Antibody mutations against a DUF6566 domain-containing protein

The starting design is an antibody Fv that sits across strands and loops of its target, a DUF6566 domain-containing protein from Burkholderiaceae.

Target sequence, possibly a single domain: MEPKGIDMGDYHERYREYDIEVAVEQVLTGVKAHFRVLKGKVVVVDWRLVHIERLWPTERAAAEAGIDAGKAVVDKEVGGVG

Starting design: VH: QVQLQESGPGLVKPSETLSLTCTVSGFTVSKSDWHWVRQAPGKGLEWLGVIFHTGATHYNTPFTSRLTISVDTSKNQFSLKLSSVTAADTAVYYCARVVSGYIAHWGQGTLVTVSS VL: EIVLTQSPDFQSVTPKEKVTITCRASQSVEDNLHWYQQKPDQSPKLLIKHAIFLVSGIPSRFSGSGSGTDFTLTINSLEAEDAATYYCQQSELIPYTFGQGTKLEIK

Co-folded model of the target and the binder:
């Protein structure tokens, strides 16, 4: 049985003028997440790990954490004045 | 099982266009980011560029004027065209599926020789 | 562009011994550093993703460590089949870059 969860774009949310995408991956004892941020079609922040020391109990939890992390980056790093 | 297979001419003349196709099986080409990487004989790996699932592309700086990466959803393929080739473009070319930054799947590689 | 410098370029190693290969980035790549093994006439194969996570199906004698700028690939008890060239690759910034490679031979 092949591992699930190596698909782009399955977990995403538009926030302000950005799109946040989350990649989740099942590992031995949990789920890890990476997020990225796009403006239009262009990747403006490439994949970053959501809490390097933490695994999430489910794909949904990992995806929600990734979206929250992406929103924080938009607010802090790419959306300075905006 | 995701599998990637490069195809195209193994010999290209200087100044002409190198054209390769990667056939994807086990995954929908419009749902991932696809990359090209090459390796000159006896040398290391060189990242060439990406086409994102959105259709946007980004090419490594030395190739911005010569490289085109595109997708054909009807054939579940993506392709590379590198114009104005020289002997320096002789390499094994790999297509690649990237997931969160790492190359999860590599094609088998195809040698392209640029020679008169 | 982020430059990755591997050390050593070449190492001849006796079976069953521990091997350490390092990769140093010219600026922080956080955990966005990945390791590949390439045997002659083959495609590279992913060993370690995001610095420390062993890929399913890779023997447990392989491990990765580090974050930021300094990373290590360790083979804890070398086997003959581990003779190969090893590459690190960063994905913190586009363009992605690779280290120059470390060739490992069995003595």
């Amino acid at each position: 049985m092949e591992p699930k969860g190596i698909d782009m774009g399955d977990y995403h949310e538009r926030y302000r003028e950005y799109d946040i995408e989350v990649a989740v991956e099942q590992v031995l004892t949990g789920v890890k997440a990476h997020f990225r941020v796009l403006k239009g079609k262009v990747v403006v922040v490439d994949w970053r790990l959501v809490h390097i020391e933490r695994l999430w109990p489910t794909e949904r939890a990992a995806a929600e954490a990734g979206i929250d992390a992406g929103k924080a980056v938009v607010d802090k790093e790419v959306g300075g004045v905006g | 099982q995701v599998q990637l297979q490069e195809s195209g001419p193994g010999l290209v003349k200087p100044s002409e266009t190198l054209s390769l196709t990667c056939t994807v099986s086990g995954f929908t080409v419009s749902k991932s980011d696809w990359h090209w990487v090459r390796q000159a004989p006896g040398k290391g790996l060189e990242w060439l560029g990406v086409i994102f699932h959105t259709g946007a592309t980004h090419y490594n700086t030395p190739f911005t004027s010569r490289l085109t990466i595109s997708v054909d959803t009807s054939k579940n393929q993506f392709s590379l065209k590198l114009s104005s080739v020289t002997a320096a473009d002789t390499a094994v070319y790999y297509c690649a599926r990237v997931v969160s930054g790492y190359i999860a799947h590599w094609g088998q590689g195809t040698l392209v020789t640029v020679s008169s | 562009e982020i430059v990755l410098t591997q050390s050593p370029d070449f190492q001849s190693v006796t079976p069953k011994e521990k091997v350490t290969i390092t990769c140093r980035a010219s600026q922080s790549v956080e955990d966005n550093l990945h390791w590949y093994q390439q045997k002659p006439d083959q495609s590279p194969k992913l060993l370690i993703k995001h610095a420390i996570f062993l890929v399913s199906g890779i023997p447990s004698r392989f491990s990765g460590s580090g974050s930021g700028t300094d990373f290590t690939l360790t083979i804890n008890s070398l086997e003959a089949e581990d003779a190969a060239t090893y590459y690190c690759q960063q994905s913190e910034l586009i363009p992605y870059t690779f280290g120059q490679g470390t060739k490992l031979e069995i003595k």

Antibody residues are marked HC (heavy chain) or LC (light chain) and numbered sequentially along each chain. CDR-H2 lies against target M8, E21, K41 and V43, while CDR-H1 reaches R36 and CDR-H3 meets E25 and W47. The light chain contacts target E25, K32, H34, D46, W47 and L49.

However plausible they look, all structures and binding effects here are computed, not measured. Each candidate is compared with the parent, the best design so far.

Candidate 1. Problem: HC G101, in CDR-H3, grazes target W47. Does HC G101D improve predicted binding, or is it a liability? Solution: It is predicted to be a severe liability, and the parent stays. No reliable pose emerges. An aspartate may need room and water that this spot cannot offer.

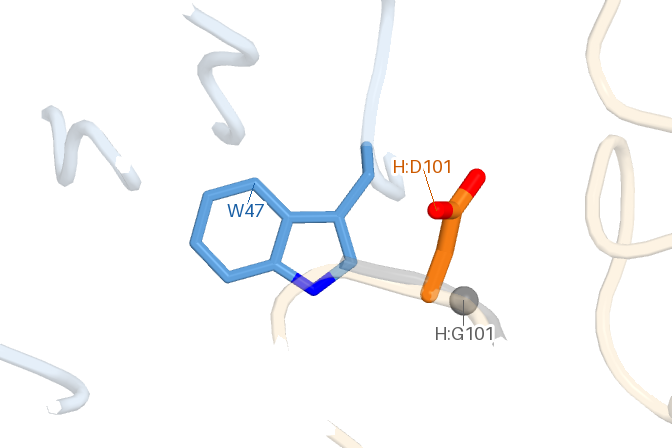
HC G101D on the parent's pose near target W47, with the old residue gray, the new one orange and the target blue. These views use one predicted model apiece and draw its polar contacts as dashes; the description keeps to bonds found in a majority of the models.

Candidate 2. Problem: HC F52, in CDR-H2, rests against target V43. HC F52M: keep or toss? Solution: Toss; predicted binding worsens sharply. The candidate cannot be placed with confidence. Methionine is also hydrophobic, so the ring's flat, rigid shape may be what matters.

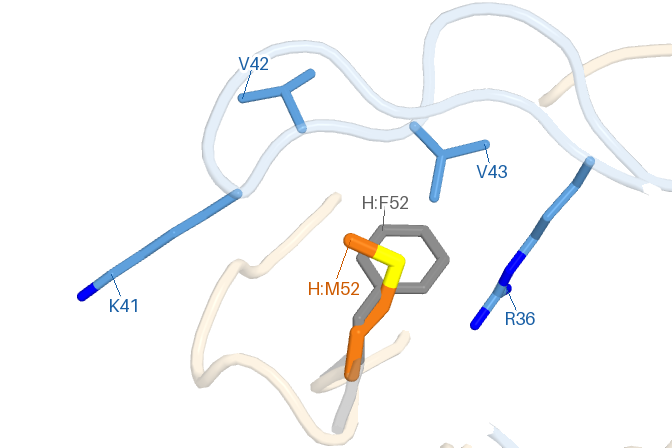
HC F52M on the parent's pose, with target R36, K41, V42 and V43.

Candidate 3. Problem: HC D33, in CDR-H1, forms a salt bridge with target R36. Any binding benefit from HC D33Y? Solution: None; a large loss is predicted, and the parent stays. The pose is uncertain, but tyrosine adds bulk and removes the charge that probably anchors this arginine.

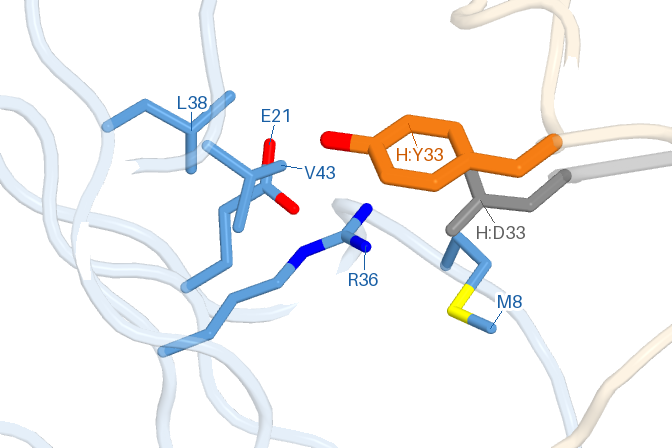
HC D33Y on the parent's pose, near target M8, E21 and R36.

Candidate 4. Problem: HC S100, in CDR-H3, touches target W47. Is HC S100L expected to keep, gain or lose binding? Solution: It is likely to gain, and becomes the parent. Leucine contacts target P3 and H34 as well as W47. HC V99 also meets target P3, and LC D31 meets target I52, although packing is lost between LC K49 and target E25 and between LC H50 and target H34. The larger nonpolar side chain probably fills space that serine leaves empty.

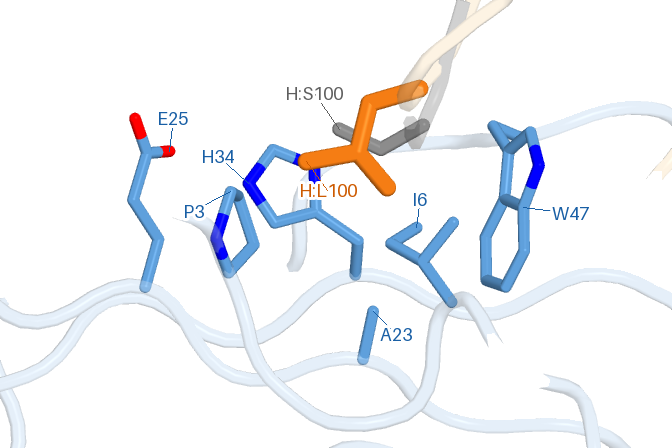
HC S100L among target P3, I6, H34 and W47.

Candidate 5. Problem: HC D33 still pairs with target R36. Does HC D33M help predicted binding, or hurt it? Solution: It is predicted to hurt badly, so aspartate stays. No dependable pose results. Since flexible methionine fails as bulky tyrosine does, the missing negative charge is the likeliest shared cause.

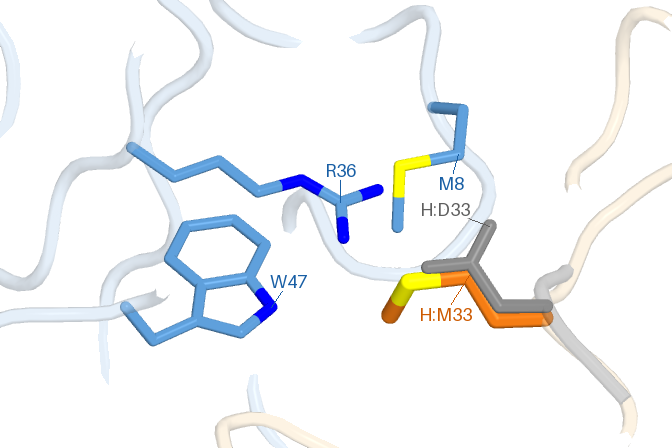
HC D33M on the parent's pose, with target M8, R36 and W47.

Candidate 6. Problem: The HC F52 ring lies on target V43. HC F52Q: keep or toss, binding-wise? Solution: Toss; modelled binding worsens. Glutamine still reaches target V43, but HC V99 loses target I6. Taken with the methionine result, this suggests that a flexible chain is a poor substitute for the ring.

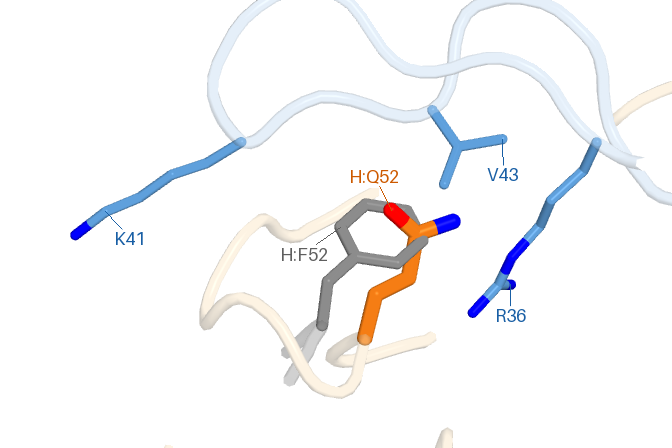
HC F52Q beside target R36, K41 and V43.

Candidate 7. Problem: HC A56, in CDR-H2, nestles against target K41 and V42. Any benefit from HC A56K? Solution: None; predicted binding falls steeply, and alanine stays. There is no trustworthy pose to inspect. A long, positive side chain could both crowd the site and repel target K41.

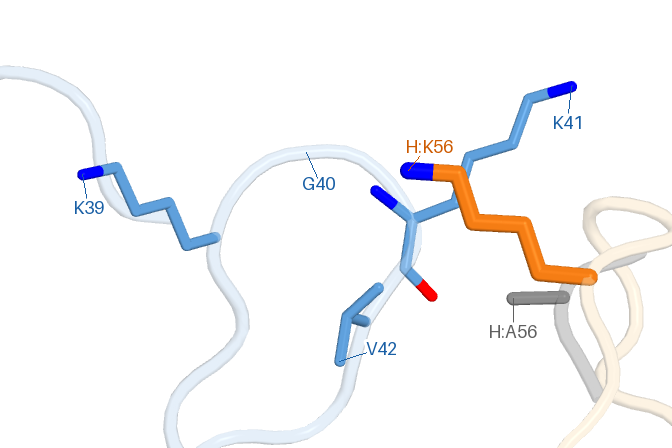
HC A56K on the parent's pose, with target K39, G40, K41 and V42.

Candidate 8. Problem: LC Y96, in CDR-L3, hydrogen-bonds to target D46. Should we expect LC Y96W to keep, gain or lose binding? Solution: It is likely to lose binding, and is dropped. Tryptophan only brushes target D46, while LC I52 and LC F53 pick up target I52. That added packing apparently cannot replace the bond from tyrosine's hydroxyl.

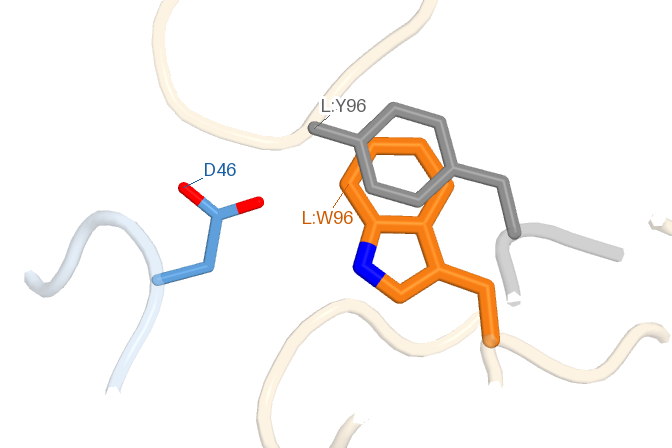
LC Y96W beside target D46.

Candidate 9. Problem: HC S32, in CDR-H1, has no consistent contact with the target. Is HC S32E an improvement or a liability? Solution: It is a predicted liability, so serine stays. Glutamate scarcely reaches target M8. LC H50 regains packing with target H34, but HC K31 loses target D7, HC V99 loses target P3, and the salt bridge from HC R97 to target E2 disappears. The longer, charged side chain may unsettle its neighbors.

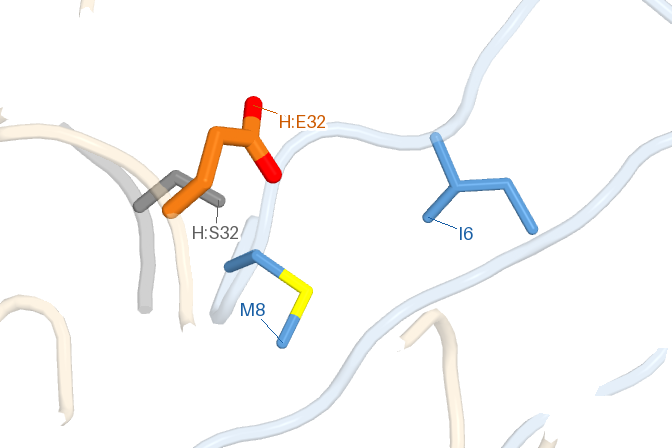
HC S32E near target I6 and M8.

Candidate 10. Problem: LC D31, in CDR-L1, sits against target I52. LC D31V: keep or toss? Solution: Keep; predicted binding improves greatly, making this the parent. Valine contacts both target L49 and I52. LC I52 and LC F53 also close in on target I52, while HC V99 loses target I6. This hydrophobic patch probably suits valine better than a carboxylate, which is costly to pull out of water.

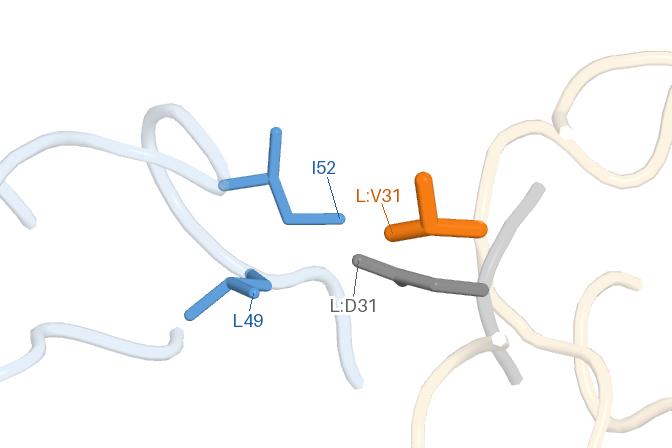
LC D31V beside target L49 and I52.

Candidate 11. Problem: HC K31, in CDR-H1, leans on target D7. Any binding benefit from HC K31R? Solution: No benefit and no harm are predicted, so the parent stays. Arginine keeps the contact and adds a salt bridge to target D7, and HC V99 regains target I6. These extra contacts do not explain the flat result.

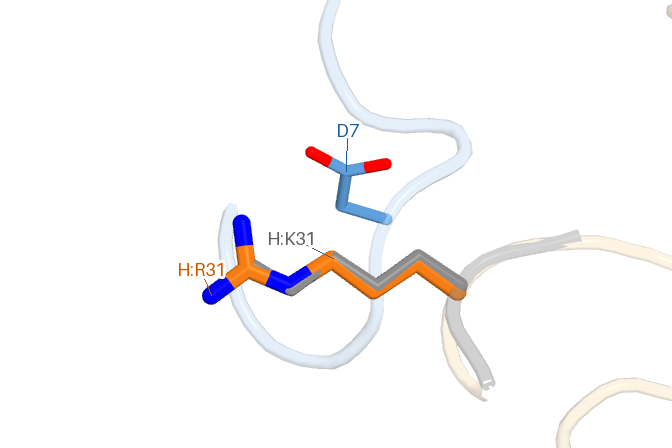
HC K31R beside target D7.

Candidate 12. Problem: HC T54, in CDR-H2, touches target K41 and hydrogen-bonds to its backbone. Would HC T54S be expected to keep, gain or lose binding? Solution: A loss is likely, and threonine stays. Serine preserves both contacts, and LC N32 gains packing with target R48 and a bond to the target L49 backbone. However, HC H53 loses its hydrogen bond to target E21, HC K31 and HC V99 lose target D7 and P3 respectively, and HC D33 nears the like-charged target D46. Threonine's methyl group may help seat the loop.

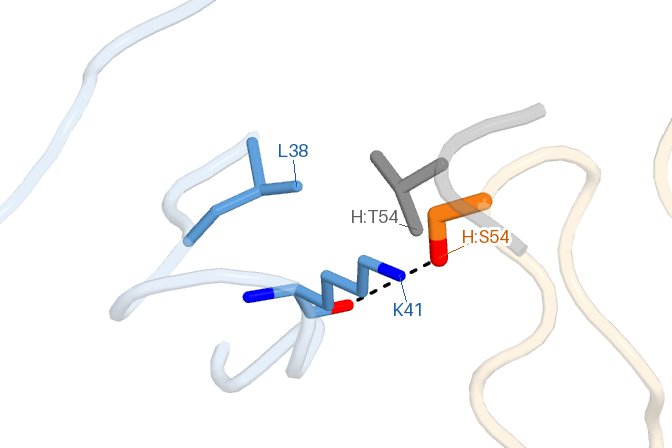
HC T54S near target L38 and K41.

Candidate 13. Problem: HC G101 makes only glancing contact with target W47. Does HC G101L improve predicted binding, or is it a liability? Solution: It is a major predicted liability, and glycine stays. No convincing pose is found. With charged and nonpolar replacements both failing, CDR-H3 probably needs glycine's small size or backbone freedom.

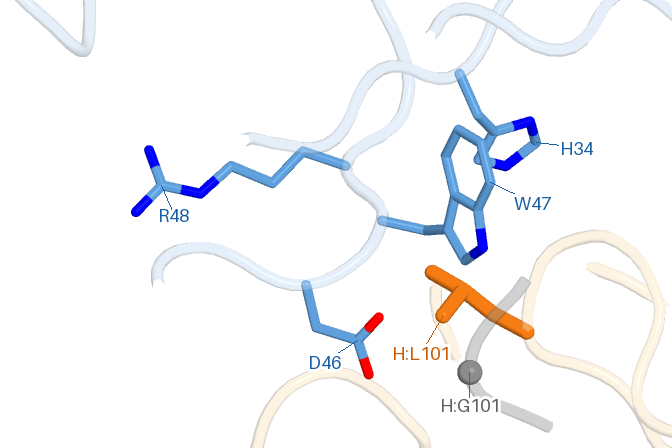
HC G101L near target H34, D46, W47 and R48.

Candidate 14. Problem: LC F53, in CDR-L2, lies against target K32 and I52. LC F53E: keep or toss? Solution: Either; predicted binding is about the same, and the parent stays. Glutamate trades the packing for a salt bridge with target K32, but sits near the negative target E25. The gain and the costs plausibly cancel.

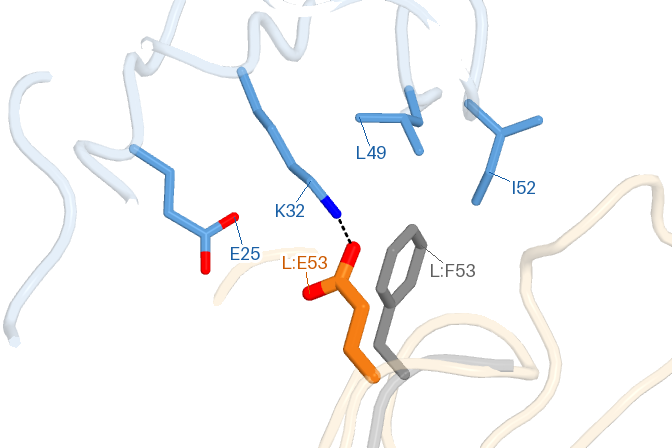
LC F53E among target E25, K32, L49 and I52.

Candidate 15. Problem: LC E92, in CDR-L3, forms a salt bridge with target R48. Any binding benefit from LC E92F? Solution: Yes, a predicted benefit, and the mutation is kept. Phenylalanine lies against target R48 and hydrogen-bonds to it through its own backbone. Arginine offers a broad surface as well as a charge, and these contacts seem to outweigh the salt bridge.

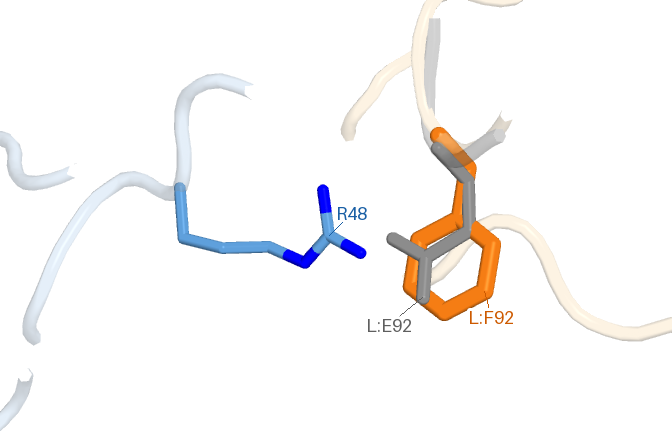
LC E92F beside target R48.

The best design of the series is HC S100L + LC D31V + LC E92F. Its predicted binding is far better than that of the starting design, and its interface is modelled with confidence.

Final design: VH: QVQLQESGPGLVKPSETLSLTCTVSGFTVSKSDWHWVRQAPGKGLEWLGVIFHTGATHYNTPFTSRLTISVDTSKNQFSLKLSSVTAADTAVYYCARVVLGYIAHWGQGTLVTVSS VL: EIVLTQSPDFQSVTPKEKVTITCRASQSVEVNLHWYQQKPDQSPKLLIKHAIFLVSGIPSRFSGSGSGTDFTLTINSLEAEDAATYYCQQSFLIPYTFGQGTKLEIK

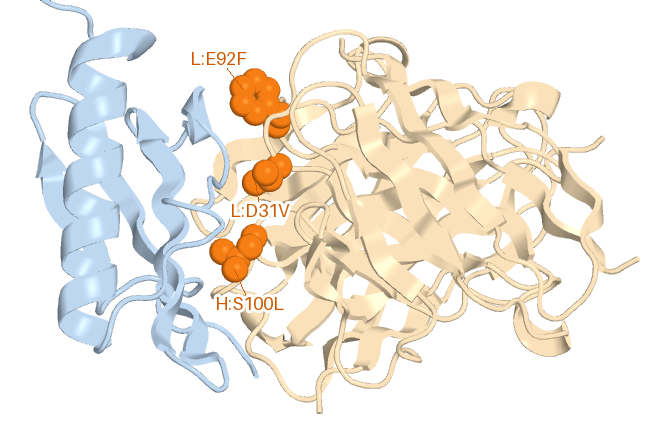
The whole final complex, with the target pale blue, the antibody pale orange and the side chains that differ from the start as orange spheres.

What does this target want from a binder? The predictions favor nonpolar side chains at three places: leucine at HC 100 among target P3, I6, H34 and W47; valine at LC 31 on target L49 and I52; and phenylalanine at LC 92 against target R48.

They also favor keeping the negative charge of HC D33 opposite target R36, the ring of HC F52 on target V43, the branched HC T54 at target K41, and the hydroxyl of LC Y96 at target D46. There is more freedom at HC 31, which accepts lysine or arginine, and at LC 53, which accepts phenylalanine or glutamate.

The predictions argue against enlarging HC G101, or putting long, charged side chains in place of HC A56 and HC S32. They also give little reason to add salt bridges for their own sake, since the new ones to target D7 and K32 bring no net gain.